User: The target is glutaredoxin: MELKEQIINDIKTNSIMLYMKGTPEMPQCGFSNAVVQVLNHYGVEYNSTNVLADPEIRVKLSEYSNWPTIPQLFVKGELIGGADIAMELHNNGQLLDILDSPGEKIE

The starting antibody Fv, numbered sequentially along each chain, is: VH: QVQLVQSGAEVKKPGASVKVSCKASGYTGNDMGANWMRQAPGQGLEWMGWIYSNEGLTKYADKFQGRVTFTLDTSISTAYMELSRLRSDDTAVYYCARLKPRILVPAYWGQGTLVTVSS VL: DVVMTQSPLSLPVTLGQPASISCRSSQSLLLSNGNTNLHWYLQKPGQSPQLLIYKVSNRLSGVPDRFSGSGSGTDFTLKISRVEAEDVGVYYCMQGHIDPSTFGQGTKLEIK

The two are predicted to dock like this:
């Protein structure tokens, strides 16, 4: 399976999918760690891919998502954003609703 | 509630530099960076680039590469754009804009900063 | 660079009548994720641009339902079902598909 196709499949078949530097057990940057801690706070199950394992992962991911930074969080196939956006949604009380059901895009 | 307030109008000579600030307020505590655009008098909008606080990543449109620098001071929720070696055709209103969470599209715009470069 | 071409560039309209603005891109704006990053802004005289429609057809909250967006691939349309005086200004389409993001030339809507 081509790498881009695998990325698309992982995003579409996992209800919560995280692309990060490192692993949830050993995050390799503060931004990736922040998302891990927020997901752990809610106790949700999720899958992850370490983009440091293959530099092509980040390239193909960002082409697909049209988002330039790592980490990238997907819920039910939809890009939520990076660490800063995930933290904003957590702090304003919106993230749990998104994690339980993908919402329509709203302002 | 969300507001972007830019620094005031500037008049510069050719060859000088200008630094425009863009302070955000009304967020619940996270700084997502900025997009920068400009609009010459009577002209349309032109994208200059973006900066994200995540990773400190920047992208500059090719025509500004080497003359423009974006920075952030996240402690005061302020983005900066510095344009050097100014020319008369850099006369424009400069805008900052930020993404609206969830839709991920520039939806919050500053009031604009007029920079006039007199030949 | 993706070139965005709007037509018409000047659009005089009688109050209460419909208006339609076309935007064409030099290449497809369809992402492989199914999204199309084509947006519509209105710049009222003396003001900053304001977002009306994002990702082809989604109205921003607070935008009247007389505004609608449609299109796919390279051809996009903004429609106003009944023009009101507050709709005066310059309309821009914008693509966020490929850096550099680019805007159409603008369509100046005026009441005749």
């Amino acid at each position: 399976m081509e790498l881009k196709e695998q990325i698309i499949n992982d995003i579409k078949t996992n209800s919560i999918m995280l692309y990060m530097k490192g692993t949830p057990e050993m995050p390799q940057c503060g931004f990736s760690n922040a998302v891990v801690q927020v997901l752990n706070h809610y106790g949700v199950e999720y899958n992850s891919t370490n983009v440091l394992a293959d530099p092509e992962i980040r390239v193909k991911l960002s082409e697909y998502s049209n988002w330039p930074t790592i980490p990238q969080l997907f819920v039910k196939g939809e890009l939520i954003g990076g660490a800063d956006i995930a933290m904003e949604l957590h702090n304003n009380g919106q993230l749990l609703d998104i994690l339980d059901s993908p919402g329509e895009k709203i302002e | 509630q969300v507001q972007l307030v830019q620094s005031g109008a500037e008049v510069k000579k050719p060859g000088a530099s200008v630094k425009v600030s863009c302070k955000a307020s009304g967020y619940t505590g996270n700084d997502m960076g900025a997009n920068w655009m400009r609009q010459a008098p009577g002209q349309g909008l032109e994208w200059m680039g973006w900066i994200y606080s995540n990773e400190g990543l920047t992208k500059y449109a090719d025509k500004f590469q080497g003359r423009v620098t974006f920075t952030l001071d996240t402690s005061i929720s302020t983005a900066y754009m510095e344009l050097s070696r100014l020319r008369s055709d850099d006369t424009a209103v400069y805008y900052c804009a930020r993404l609206k969470p969830r839709i991920l599209v520039p939806a919050y715009w500053g009031q604009g900063t007029l920079v006039t470069v007199s030949s | 660079d993706v070139v965005m071409t709007q037509s018409p560039l000047s659009l005089p309209v009688t109050l209460g009548q419909p208006a339609s603005i076309s935007c064409r891109s030099s290449q497809s704006l369809l992402l492989s994720n199914g999204n199309t990053n084509l947006h519509w802004y209105l710049q009222k005289p003396g003001q900053s641009p304001q977002l009306l429609i994002y990702k082809v057809s989604n109205r921003l909250s607070g935008v009247p339902d007389r505004f609608s967006g449609s299109g796919s691939g390279t051809d996009f349309t903004l429609k106003i079902s009944r023009v009101e005086a507050e709709d005066v200004g310059v309309y821009y389409c914008m693509q966020g598909h490929i850096d550099p993001s680019t805007f159409g030339q603008g369509t100046k809507l005026e009441i005749k």

Model: All structures and binding outcomes here are predictions, with no experimental measurements behind them.

User: What does heavy-chain N54→W do in the first trial?

Model: It is predicted to weaken binding greatly. In CDR-H2, the asparagine rests against target F31 and T69 and hydrogen-bonds to the backbone of target I70 and A83. The tryptophan variant has no reliable modelled pose, probably because the bulky ring cannot fit there or reproduce those bonds. The starting design remains the template, the best so far and the basis for the next mutation.

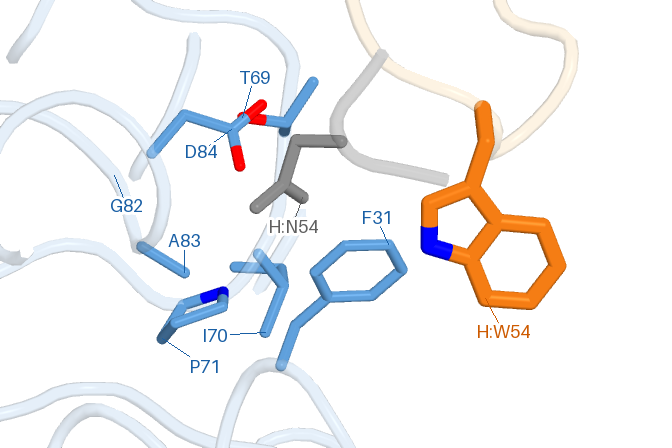
Heavy-chain N54→W is overlaid on the earlier pose near target F31, T69, I70 and A83, with the old side chain gray, the new one orange and target residues blue. These views use one predicted model apiece and draw its polar contacts as dashes; the text follows the consensus of the predictions, so the two can differ.

User: How does light-chain L60→F fare?

Model: Predicted affinity falls sharply, so the template keeps leucine. This CDR-L2 residue only grazes target E107, yet with phenylalanine the antibody cannot be placed with confidence. Such a marginal contact does not explain the loss.

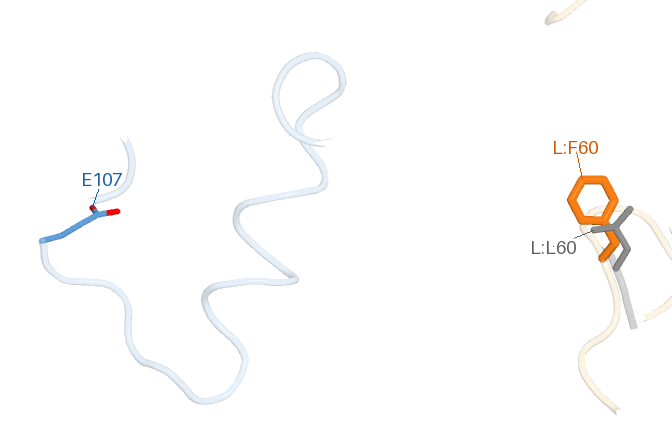
Light-chain L60→F is shown beside target E107.

User: What about heavy-chain Y52→H?

Model: Computed binding goes up, and this variant becomes the template. Histidine lies against target W67, P68 and T69, just as tyrosine does. Elsewhere, heavy-chain Y27 gains contact with target E88, heavy-chain L104 reaches target I80, and the backbone of heavy-chain T28 bonds to target N91, while heavy-chain E55 loses its packing against target I70. The smaller polar ring may let the surrounding loops settle better.

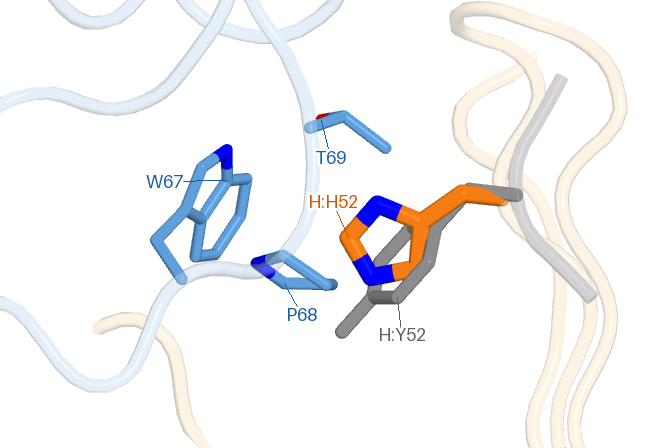
Heavy-chain Y52→H is shown with target W67, P68 and T69.

User: What happens with heavy-chain H52→F/N54→S?

Model: The pair is predicted to impair binding and is not kept. Phenylalanine has the same target neighbors as histidine. Serine still meets target F31 and T69, but bonds to the backbone of I70 instead of A83. Heavy-chain T28 loses its hydrogen bonds to target E88 and N91, which may outweigh a new contact between heavy-chain P101 and target E88. This trial cannot separate the two mutations.

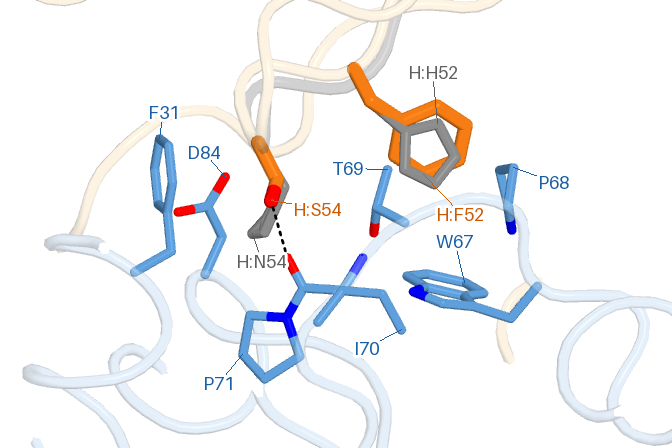
Heavy-chain H52→F/N54→S appears among target F31, W67, P68, T69 and I70.

User: And heavy-chain H52→D/L104→V?

Model: Predicted affinity decreases steeply, leaving the template unchanged. The histidine covers target W67, P68 and T69, while the CDR-H3 leucine touches target W67, L79, I80 and I85. No dependable pose emerges for the variant. Putting a charge beside a largely nonpolar loop and shortening a hydrophobic side chain could both be costly.

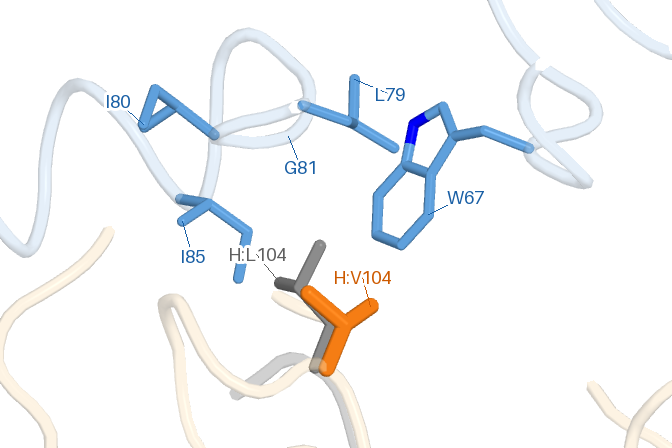
Heavy-chain L104→V is superimposed on the earlier pose near target W67, L79, I80 and I85.

User: What is the effect of heavy-chain Y27→N/M32→K?

Model: Computed binding goes down, and neither CDR-H1 mutation is retained. Tyrosine leans on target E88, whereas asparagine only skims E88 and N92. Methionine contacts target D84, I85 and E88, whereas lysine scarcely reaches D84 and forms no salt bridge. The backbone of heavy-chain T28 also loses its bonds to target E88 and N91, although heavy-chain N54 gains one to target D84. Packing may matter more here than complementary charge.

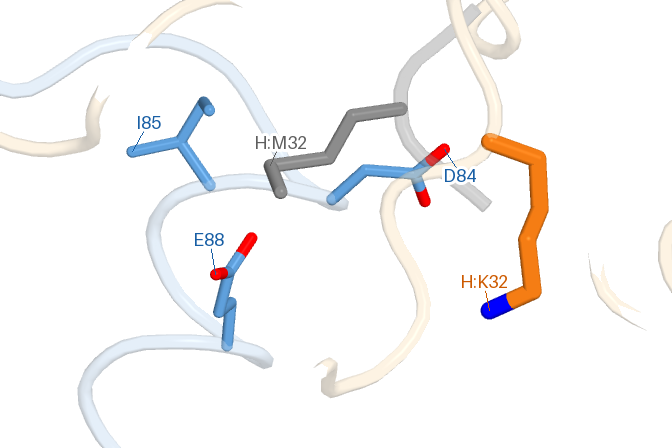
Heavy-chain M32→K is shown with target D84, I85 and E88.

User: How does heavy-chain L57→M/light-chain N33→L compare with the template?

Model: It is predicted to weaken binding substantially and is set aside. Methionine preserves the contacts with target P68 and T69. In CDR-L1, leucine touches target I8 and Y64 but cannot make asparagine's hydrogen bond to the Y64 backbone. Heavy-chain T28 and N54 lose bonds to target N91 and A83, respectively, and light-chain L31 leaves target N66. Added packing, including heavy-chain D31 against target D84, apparently does not repay these losses.

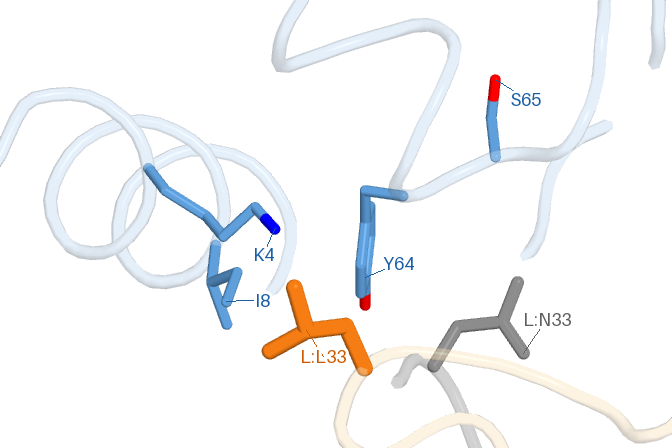
Light-chain N33→L is drawn with target K4, I8, Y64 and S65.

User: What comes of light-chain N33→V/G96→L?

Model: Predicted affinity falls far below that of the template, which stays. The asparagine bonds to the backbone of target Y64, and the CDR-L3 glycine lightly brushes target N66. The variant's pose is too uncertain to read. Valine has no side-chain hydrogen-bonding group, and leucine may crowd the space around glycine, so either could be responsible.

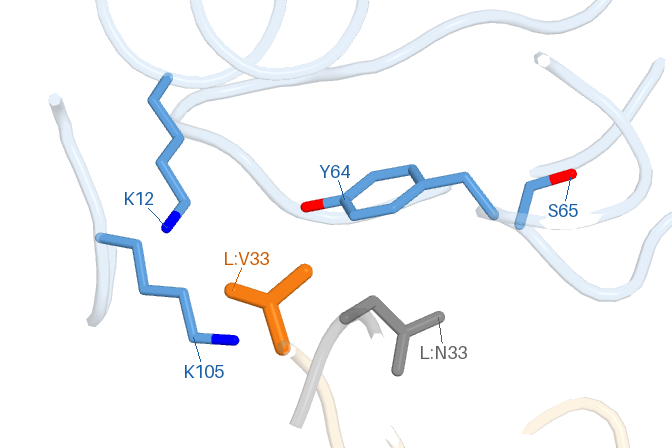
Light-chain N33→V is laid over the earlier pose near target K12, Y64, S65 and K105.

User: What does heavy-chain L99→N do?

Model: This mutation is predicted to impair binding severely, so leucine stays. It sits in CDR-H3 against target W67, and with asparagine no convincing complex is modelled. A polar amide is probably a poor substitute for a hydrocarbon surface against that indole ring.

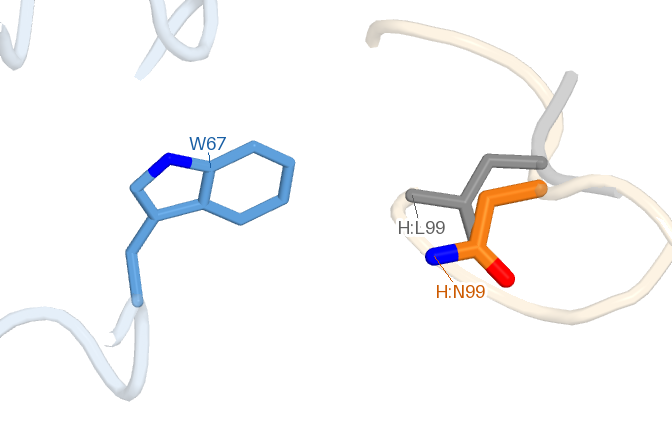
Heavy-chain L99→N is overlaid on the earlier pose beside target W67.

User: How about heavy-chain G29→K?

Model: Predicted affinity is essentially unchanged, and the template keeps glycine. This CDR-H1 position makes only glancing contact with target E88 and N91, and lysine merely grazes E88, while the backbone bond from heavy-chain T28 to target N91 disappears. Placing a positive charge near an acidic residue does not guarantee a salt bridge.

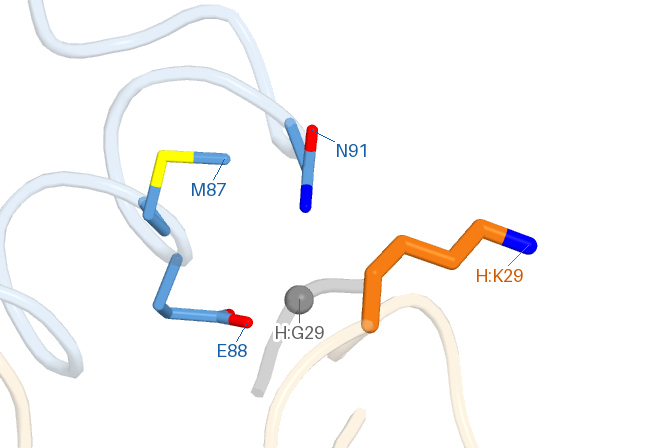
Heavy-chain G29→K appears with target M87, E88 and N91.

User: What happens with heavy-chain M32→L/light-chain S32→L?

Model: Predicted affinity rises, and both mutations enter the template. The heavy-chain leucine keeps methionine's contacts with target D84 and I85, though not E88, and heavy-chain L104 loses contact with target I80. In CDR-L1, where serine hardly reaches target K4 and Y64, leucine nestles against both. That added nonpolar contact is a plausible source of the gain, but neither mutation is tested alone.

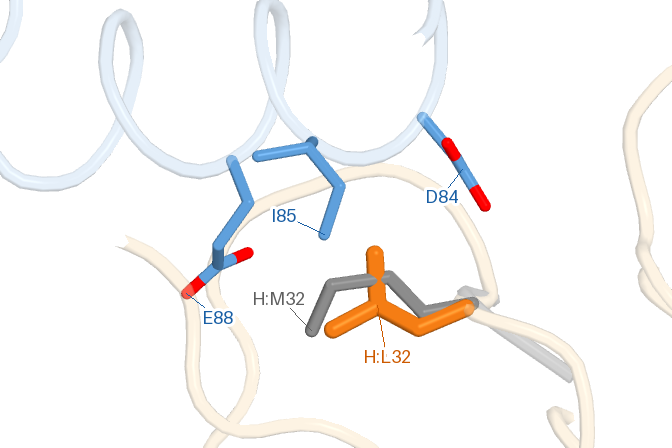
Heavy-chain M32→L is shown beside target D84, I85 and E88.

User: And heavy-chain G29→S/R102→L?

Model: Computed binding holds about level, so the pair is not adopted. Serine replaces glycine's faint contacts with side-chain and backbone hydrogen bonds to target E88. In CDR-H3, leucine meets target L89 and I98 as arginine does, suggesting that arginine serves mainly through its aliphatic stem. The new bonds may simply replace bonds to water, or the mutations may offset each other.

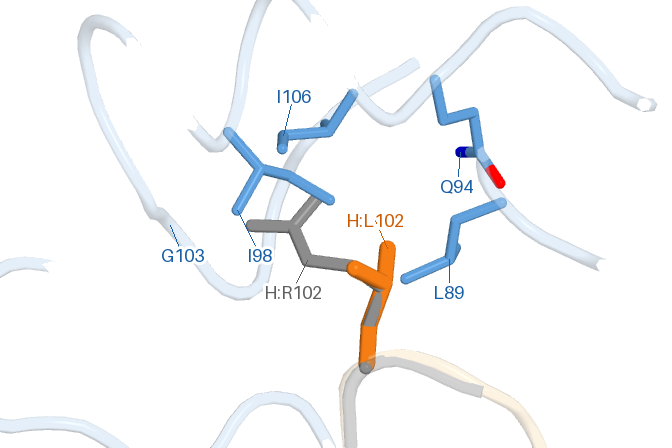
Heavy-chain R102→L is drawn with target L89, Q94, I98 and I106.

User: What does heavy-chain H52→F do on its own?

Model: Predicted affinity decreases sharply, and histidine stays. Both rings contact target W67, P68 and T69, but with phenylalanine, heavy-chain N54 loses its bond to the backbone of target A83 and heavy-chain E55 loses contact with target T69. Since histidine also outperforms tyrosine, a compact ring may position CDR-H2 better than a larger one.

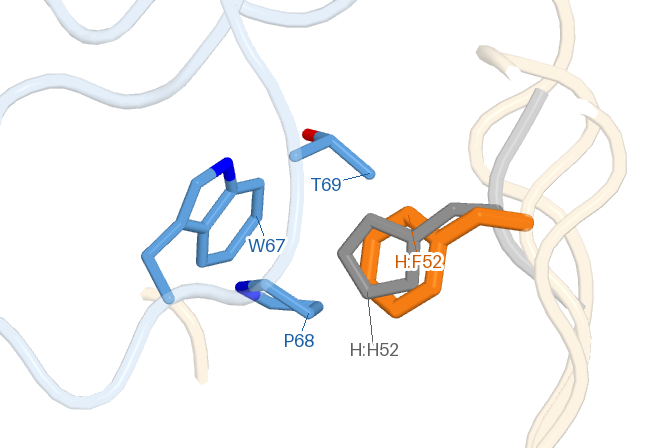
Heavy-chain H52→F is shown against target W67, P68 and T69.

User: How does heavy-chain G56→R/light-chain P100→S turn out?

Model: Together they are predicted to strengthen binding, giving a new template. Neither position, in CDR-H2 and CDR-L3 respectively, contacts the target consistently before or after. However, light-chain I98 now touches target N66 and W67 and bonds to N66 through its backbone, while heavy-chain E55 loses contact with target T69. Removing proline might let CDR-L3 adjust, but the contacts do not establish which mutation helps.

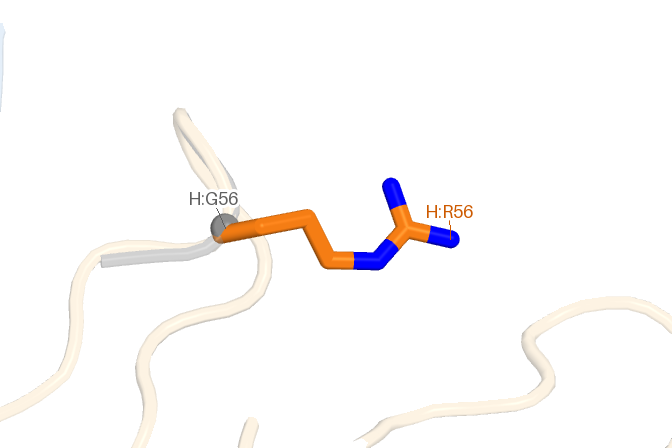
Heavy-chain G56→R is shown with no target residue close enough to draw.

User: What about heavy-chain D31→A/L104→V?

Model: Computed binding goes down, and the template stands. Alanine gives up the CDR-H1 aspartate's slight contact with target D84. Leucine spans target W67, L79 and I85, whereas valine reaches only W67. Heavy-chain P101 picks up target I85, but the hydrophobic patch is probably less well filled. A cost from the alanine cannot be excluded.

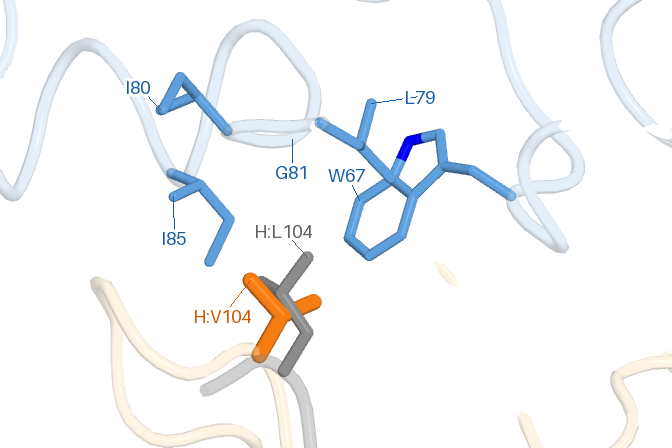
Heavy-chain L104→V appears with target W67, L79, I80 and I85.

User: What is the result of heavy-chain L104→T/light-chain N37→S?

Model: The pair is predicted to weaken binding and is not carried forward. Threonine, like valine, keeps target W67 but loses L79 and I85. In CDR-L1, serine drops asparagine's marginal contact with target N66. The repeated pattern suggests that short, beta-branched side chains lack the reach needed at heavy-chain position 104, although every trial there includes a second mutation.

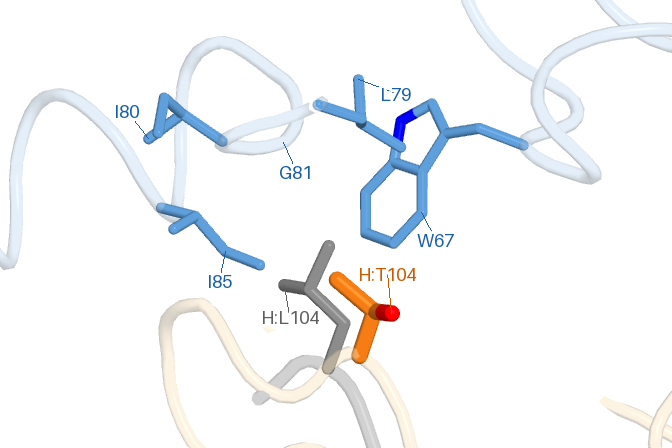
Heavy-chain L104→T is drawn near target W67, L79, I80 and I85.

User: Which design is best overall?

Model: It carries heavy-chain M32→L/Y52→H/G56→R and light-chain S32→L/P100→S, which together are predicted to improve binding greatly over the start, with a confidently modelled interface.

Its sequence is: VH: QVQLVQSGAEVKKPGASVKVSCKASGYTGNDLGANWMRQAPGQGLEWMGWIHSNERLTKYADKFQGRVTFTLDTSISTAYMELSRLRSDDTAVYYCARLKPRILVPAYWGQGTLVTVSS VL: DVVMTQSPLSLPVTLGQPASISCRSSQSLLLLNGNTNLHWYLQKPGQSPQLLIYKVSNRLSGVPDRFSGSGSGTDFTLKISRVEAEDVGVYYCMQGHIDSSTFGQGTKLEIK

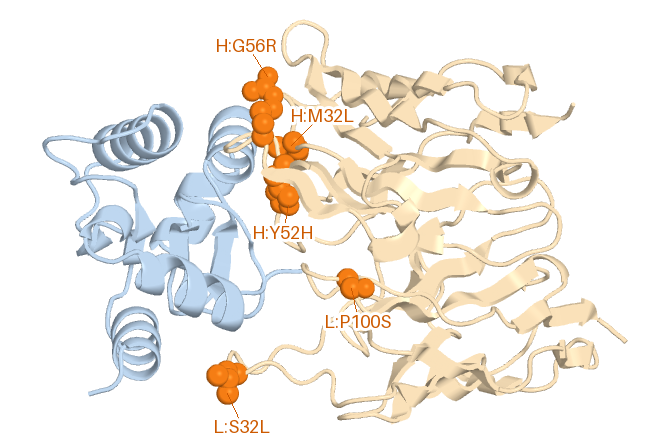
The whole final complex is shown with the target pale blue, the binder pale orange and side chains that differ from the start as orange spheres.

User: What does this target want from a binder?

Model: The predictions favor nonpolar cover around target W67 and P68, supplied by heavy-chain W50, L57, L99 and L104 and light-chain I98, with histidine as the preferred ring at heavy-chain position 52. Leucine appears to suit position 32 of both chains, facing target D84 and I85 from the heavy chain and target K4 and Y64 from the light chain.

They also favor well-placed polar groups. Heavy-chain N54 and light-chain N33 bond to the target backbone at A83 and Y64, respectively. Heavy-chain E55 forms salt bridges with target K21 and R58, and heavy-chain T28 and S53 bond to target E88 and D84, though no trial mutates these three.

The predictions argue against larger rings at heavy-chain position 52, tryptophan at 54, a polar amide at 99 and phenylalanine at light-chain position 60. Paired mutations also caution against shortening heavy-chain L104 or making light-chain N33 hydrophobic. Lysine near the target's acidic helix brings no computed benefit, and the favored designs instead combine close packing with intact hydrogen bonds to the target backbone.